Editing a nanobody against CutA

The target is the divalent-cation tolerance protein CutA from Paracoccaceae: MILRLLTYLSSPEAARALATALLDARLIACANIGPAVESHYTWDGARQVDAETQLWLKTRTDLRDRVMAEITRLHPYEVPLIAADEIDVNADYAAWVSDQTR

The starting binder is a nanobody: EVQLQASGGGFVQPGGSLRLSCAASGAISKIYAMGWFRQAPGKEREFVSAIEVILGETHYYADSVKGRFTISRDNSKNTVYLQMNSLRAEDTATYYCAWVRRRFPNHYYTYWGQGTQVTVSS

Predicted starting complex, target first:
Amino acid sequence: MILRLLTYLSSPEAARALATALLDARLIACANIGPAVESHYTWDGARQVDAETQLWLKTRTDLRDRVMAEITRLHPYEVPLIAADEIDVNADYAAWVSDQTR
Amino acid sequence: EVQLQASGGGFVQPGGSLRLSCAASGAISKIYAMGWFRQAPGKEREFVSAIEVILGETHYYADSVKGRFTISRDNSKNTVYLQMNSLRAEDTATYYCAWVRRRFPNHYYTYWGQGTQVTVSS
Repeated sequence: MILRLLTYLSSPEAARALATALLDARLIACANIGPAVESHYTWDGARQVDAETQLWLKTRTDLRDRVMAEITRLHPYEVPLIAADEIDVNADYAAWVSDQTR
Repeated sequence: EVQLQASGGGFVQPGGSLRLSCAASGAISKIYAMGWFRQAPGKEREFVSAIEVILGETHYYADSVKGRFTISRDNSKNTVYLQMNSLRAEDTATYYCAWVRRRFPNHYYTYWGQGTQVTVSS
């Protein structure tokens, strides 16, 4: 069982910067950057379409609060999505995630 | 609400130097960027310099001020400075500081300070 997190950023460059900061702090084991997506939503009564970059992160389940707080602190948006779910993975991968986030 | 206080303007001879300060107070939340704009009489407000503070710092300068002006901020991150060297008559303007929050991908809110006058003349 590991934790997977999802957030979106305005560019691949921003996603790389966030991923690098989290990897350097050993708060995540892996970041998957991509793909570019279209984000459709309403803001102040007007329909919007923005390009965003998807970012998936993998870490230990017990780091949830620390990782979410750090993403919140570093994220360029005031209102980012930071979603988390626990996922079952192969044992070797879970062990590797634990080793990388020591 | 963020409140911005700009200071440091004045009269200076061509070739002289001034240092502008902009102090932020009030309800300060996450900052995307901070910087300086200027407006001469009868002209539109124009960009001078900015620090983008997302995931590090990036410094930007208008072409007209590159090499003469330096933007910086203090470690408290509540004050931004503009060091203006080699001043020219064309730099005469009211200088405004700006403090930018980024709410969502393309949604920004800008706080403006009161202007500080810079006059460059012999």

Residues are numbered sequentially along each chain, not by an antibody scheme. The site on the target includes a greasy helical patch (Ala14, Ala17, Leu18, Leu74), a loop from His75 to Val79, and strands bearing Tyr41, Trp43, Asp50 and Glu52. The binder's CDR2 faces the helical patch, CDR1 meets the loop, and CDR3 spans loop and strands.

All structures and binding effects here are predicted from models, not measured. Every edit is made in the binder, and each variant is compared with the baseline, the best design so far.

1. R102Q replaces a CDR3 arginine that hydrogen-bonds to target Ser10, rests on Tyr77 and pairs its backbone with that of Glu78. Is predicted binding better, worse or the same? Result: About the same, so the baseline stands. Glutamine gives up the Ser10 bond but keeps the other two contacts, which suggests that neither that bond nor the positive charge is essential.

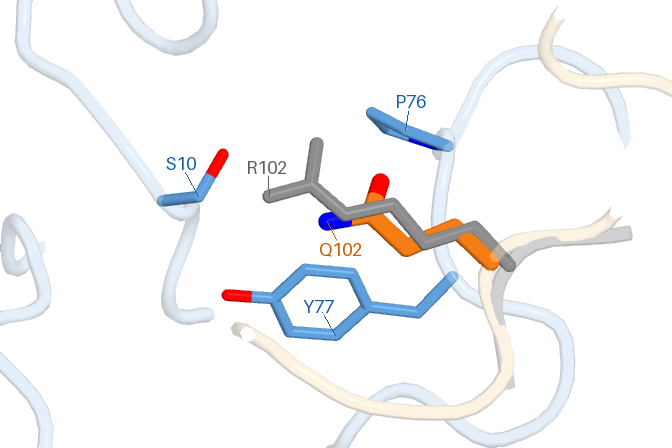
R102Q beside target Ser10, Pro76 and Tyr77, with the old side chain gray, the new one orange and the target's residues blue. These views use one predicted model apiece and draw its polar contacts as dashes; the discussion ignores those that don't recur across predictions.

2. R101K changes a CDR3 arginine that lies against target Glu78 and forms a salt bridge with it. Does this loosen the predicted hold? Result: Yes, the hold is reduced, and the edit is dropped. The variant has no reliable modelled placement. Since lysine is also positive, charge alone seems insufficient; hydrogen-bonding geometry may matter.

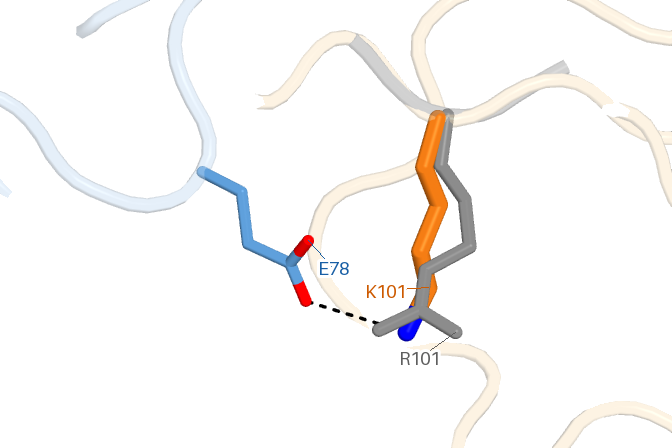
R101K beside target Glu78.

3. S29I, L55R and R102D come together. Binder Ser29, in CDR1, grazes target Glu78; Leu55, in CDR2, covers Ala14, Ala17, Leu18 and Leu74; and Arg102 meets Ser10, Tyr77 and Glu78. Does predicted binding rise? Result: No, it falls steeply, and the baseline stands. The modelled placement is uncertain. A charge on the greasy patch or an acid near target Glu78 could each be costly, but no single edit can be blamed.

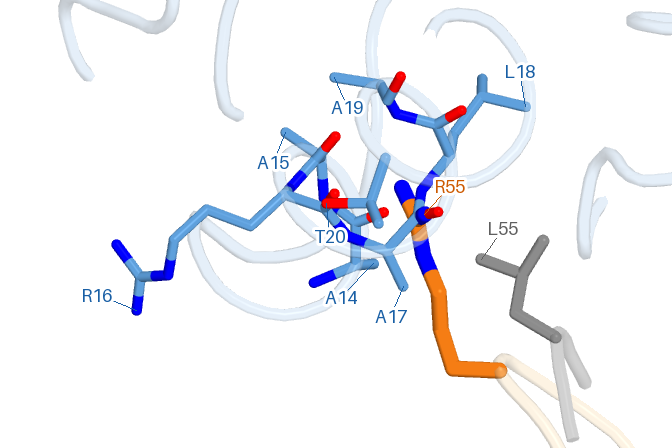
L55R, laid onto the earlier design's pose, with target residues Ala14 through Thr20.

4. S29T and L55Y revisit two of those positions, while H107G replaces a CDR3 histidine that hydrogen-bonds to target Tyr41 and nestles against Tyr41, Trp43 and Gln48. Is the prediction better, worse or the same? Result: Far worse, and all three are dropped. Again there is no trustworthy placement. Glycine removes a well-connected ring and tyrosine may crowd the helical patch, though their effects cannot be separated.

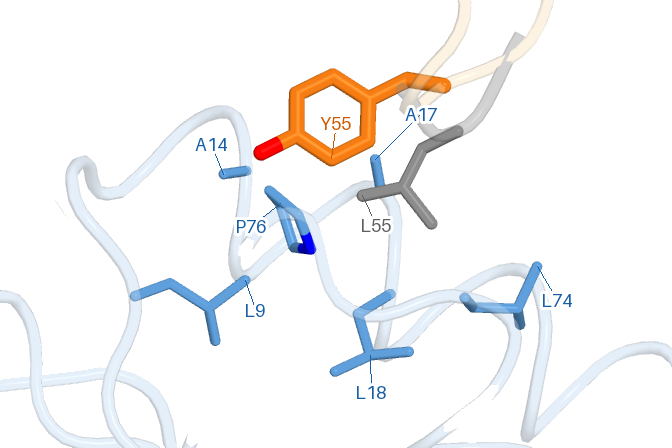
L55Y, laid onto the earlier design's pose, with target Ala14, Ala17, Leu18 and Leu74.

5. P105A alters a CDR3 proline that sits against target Asp50, Glu52 and Tyr77. Does the predicted hold weaken? Result: No, it is essentially unaffected, and the baseline stands. Alanine keeps only the Asp50 contact, and binder Leu55 slips off target Ala14. Binder Phe104 now reaches target Tyr77, perhaps making up for the missing proline ring.

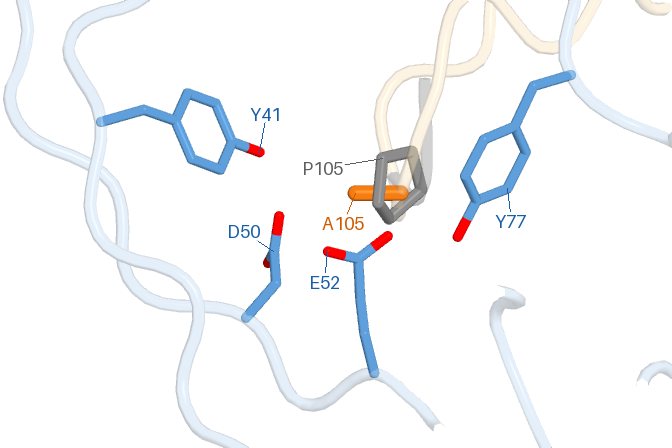
P105A among target Tyr41, Asp50, Glu52 and Tyr77.

6. R101H returns to the binder arginine that forms a salt bridge with target Glu78. Does binding rise in the model? Result: No, it falls sharply, and arginine stays. The variant cannot be placed with confidence, so any reason is tentative: histidine's rigid ring may present its nitrogens poorly to the target's carboxylate.

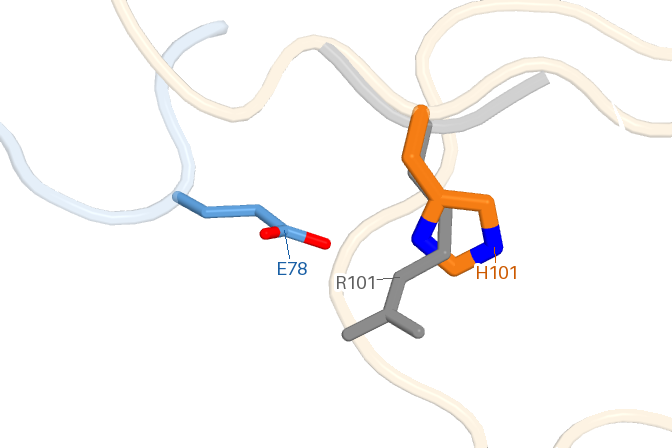
R101H beside target Glu78.

7. I54K replaces a CDR2 isoleucine that leans on target Pro76. Is predicted binding better, worse or the same? Result: Better, and this variant becomes the baseline. Lysine still touches Pro76 and adds a hydrogen bond to the backbone of target Arg73. That residue lies near a helix end, where exposed carbonyls plausibly welcome a positive group. Elsewhere, binder Tyr109 gains a hydrogen bond to target Trp43, while binder Lys30 loses its bonds to the backbone of target Thr72, His75 and Tyr77.

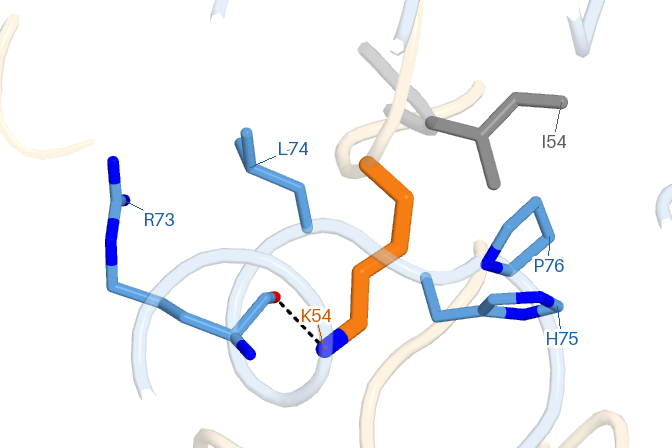
I54K beside target Arg73, Leu74, His75 and Pro76.

8. P105A is tried on the new baseline, where the proline still meets target Asp50, Glu52 and Tyr77. Is the modelled hold reduced? Result: No, it is about the same, and the edit is not kept. Alanine only brushes the target, and binder Asn106 loses its hydrogen bond to Asp50. In possible compensation, binder Phe104 reaches target Tyr77 and binder Arg103 gains a backbone bond to target Glu78.

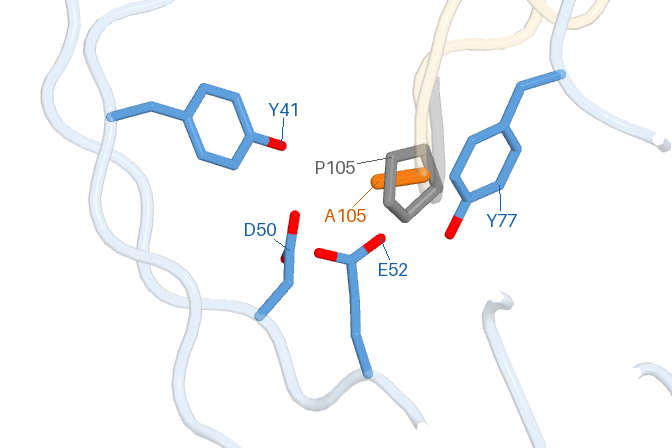
P105A with target Tyr41, Asp50, Glu52 and Tyr77.

9. K54R exchanges the lysine that touches target Pro76 and bonds to the Arg73 backbone. Does predicted binding rise? Result: No, it stays about flat, so lysine remains. Arginine bonds to the backbone of target Thr72, Arg73 and His75 but leaves Pro76. The extra bonds may just offset the lost packing; either positive side chain seems to suit this spot.

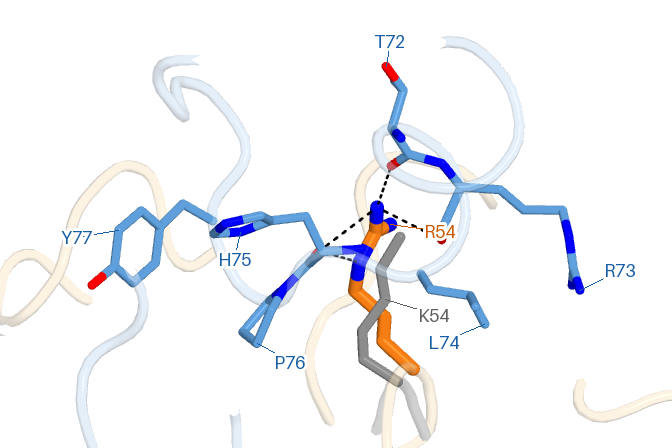
K54R beside target residues Thr72 through Tyr77.

10. L55F changes the binder leucine, which now rests on target Ala17, Leu18, Leu74 and Pro76. Is the prediction better, worse or the same? Result: Worse, and leucine stays. Phenylalanine keeps three of those partners but loses Leu74. Both side chains are hydrophobic, so shape is the likely issue: a flat ring may settle into this patch less well than a branched chain.

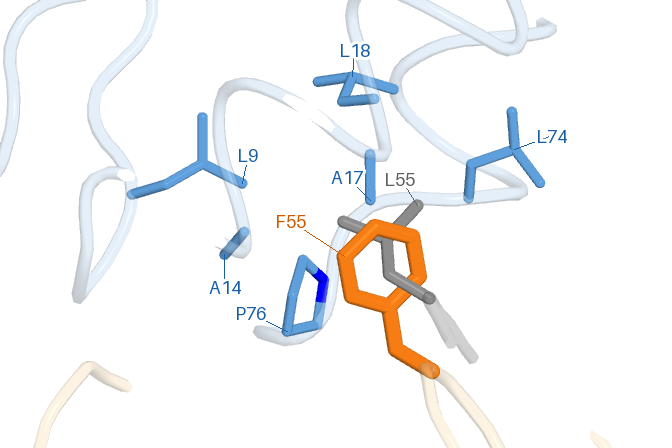
L55F among target Ala17, Leu18, Leu74 and Pro76.

11. E52Q, F104Y and P105A come together. The binder's Glu52, in CDR2, has no lasting target contact; Phe104 lies against target Tyr41, Trp43 and Val79; and Pro105 meets target Asp50, Glu52 and Tyr77. Does the predicted hold loosen? Result: No, it becomes firmer, and all three enter the baseline. Tyr104 sits among target Tyr41, Trp43 and Tyr77, and hydrogen-bonds to the target's Glu52. Binder Gln52 still makes no steady contact, and Ala105 only skims the surface. Binder Arg103 gains a backbone bond to target Glu78, while binder Asn106 and His107 lose bonds to target Asp50 and Trp43, respectively. The tyrosine hydroxyl is an appealing explanation, since P105A alone changes little, but removing a negative charge near this acidic site could also help.

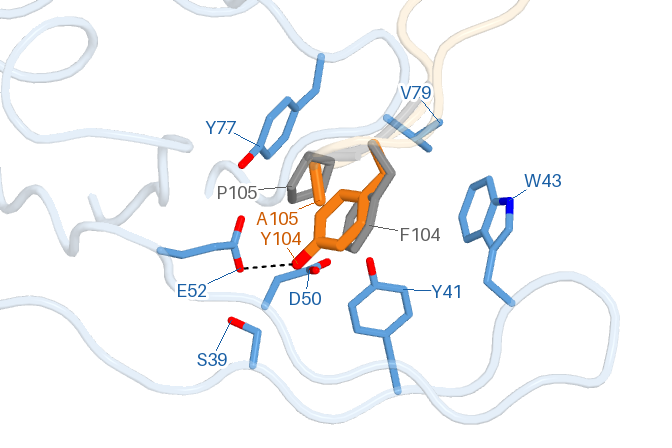
F104Y and P105A among target Tyr41, Trp43, Asp50, Glu52 and Tyr77.

12. R103V replaces a CDR3 arginine that lies on target Trp43, forms a salt bridge with Glu78 and pairs its backbone with Glu78 and Val79. Does predicted binding rise? Result: No, it stays about level, and the baseline stands. Valine keeps the packing and backbone bonds, and binder His107 regains its bond to target Trp43. The salt bridge appears dispensable.

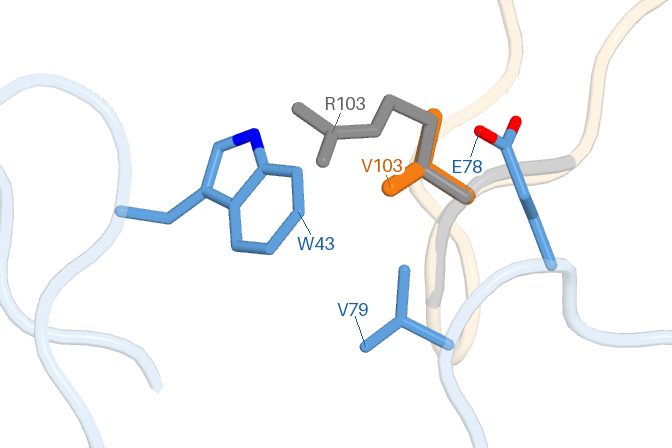
R103V beside target Trp43, Glu78 and Val79.

13. K30R changes a CDR1 lysine that now rests against target Glu78. Is modelled binding better, worse or the same? Result: About the same, so lysine stays. Arginine forms a salt bridge with Glu78, and binder Arg101 also packs against that glutamate. With binder Arg101 and Arg103 already pairing with its charge, another partner probably adds little.

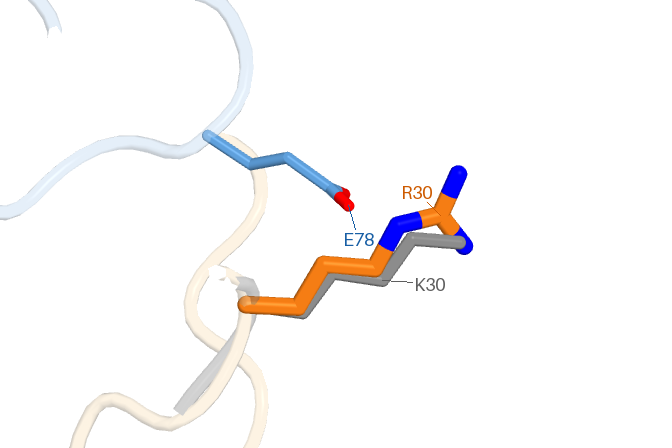
K30R beside target Glu78.

14. R103D returns to the binder arginine that contacts target Trp43, Glu78 and Val79. Is the predicted hold reduced? Result: Yes, greatly, and the edit is dropped. Aspartate keeps the same packing and backbone bonds as valine and likewise lacks the salt bridge. The likely difference is repulsion from target Glu78: losing a positive charge here is tolerated, but reversing it is not.

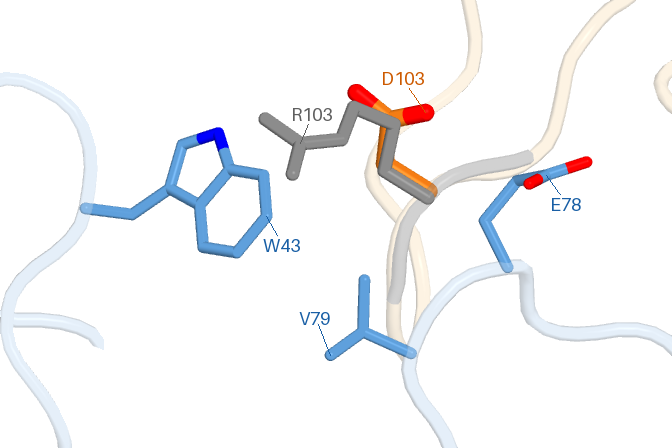
R103D beside target Trp43, Glu78 and Val79.

15. R102W replaces the arginine that hydrogen-bonds to target Ser10, lies along Pro76 and Tyr77, and pairs its backbone with Glu78. Does predicted binding rise? Result: No, it drops a long way, and arginine stays. Tryptophan touches all the same residues, losing only the Ser10 hydrogen bond, and neighboring binder residues even gain contacts. Glutamine loses that bond harmlessly, so the contacts do not explain the drop. The bulky ring may strain the fit.

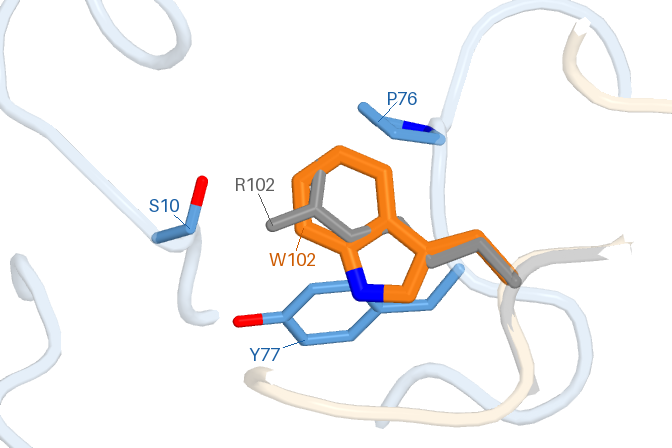
R102W beside target Ser10, Pro76 and Tyr77.

16. R101N again edits the binder arginine paired with target Glu78. Is the prediction better, worse or the same? Result: About the same, and the baseline stands. Asparagine hydrogen-bonds to Glu78, and binder His107 regains its bond to target Trp43. A well-placed hydrogen bond may matter more here than charge, although lysine and histidine were tried on an earlier baseline.

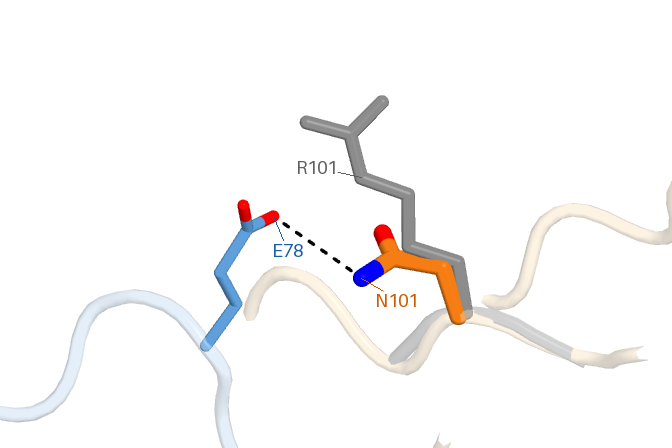
R101N beside target Glu78.

17. G56I adds a side chain to a CDR2 glycine that has no persistent target contact. Does the predicted hold weaken? Result: No, it becomes firmer, and this variant becomes the baseline. Isoleucine settles against target Glu13 and Ala17. Covering more of the helix probably outweighs two lost contacts, binder Lys54 with target Pro76 and binder Leu55 with target Leu74.

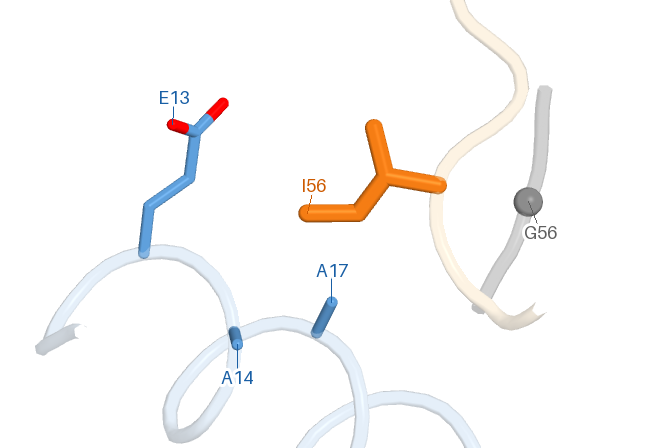
G56I beside target Glu13, Ala14 and Ala17.

The best design overall carries E52Q, I54K, G56I, F104Y and P105A. It is predicted to bind far better than the start, with a confidently modelled interface: EVQLQASGGGFVQPGGSLRLSCAASGAISKIYAMGWFRQAPGKEREFVSAIQVKLIETHYYADSVKGRFTISRDNSKNTVYLQMNSLRAEDTATYYCAWVRRRYANHYYTYWGQGTQVTVSS

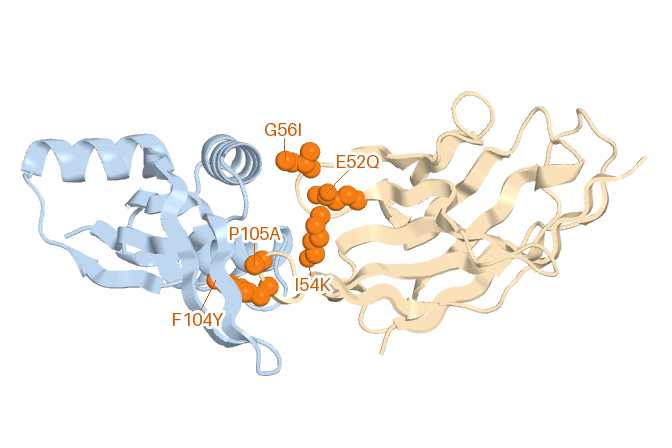
The whole final complex, with the target pale blue, the binder pale orange and the side chains that differ from the start as orange spheres.

What does this target want from a binder? On its helical patch, the predictions favor branched hydrophobic side chains, leucine at binder position 55 and isoleucine at 56. Beside them, they favor lysine or arginine at 54, reaching the target backbone around Arg73.

Along the target's Glu78 and Val79, the favored designs pair backbone to backbone through binder positions 102 and 103. Arginine or glutamine serves at 102, arginine or valine at 103, and arginine or asparagine at 101. Against target Tyr41 and Trp43, the best design places tyrosine at 104, histidine at 107 and tyrosine at 109, each offering a hydrogen bond, though none is edited alone. Position 105 accepts proline or alanine.

The predictions argue against an acid at 103, tryptophan at 102, phenylalanine at 55, and lysine or histidine at 101. They show no clear reward for an extra salt bridge to target Glu78.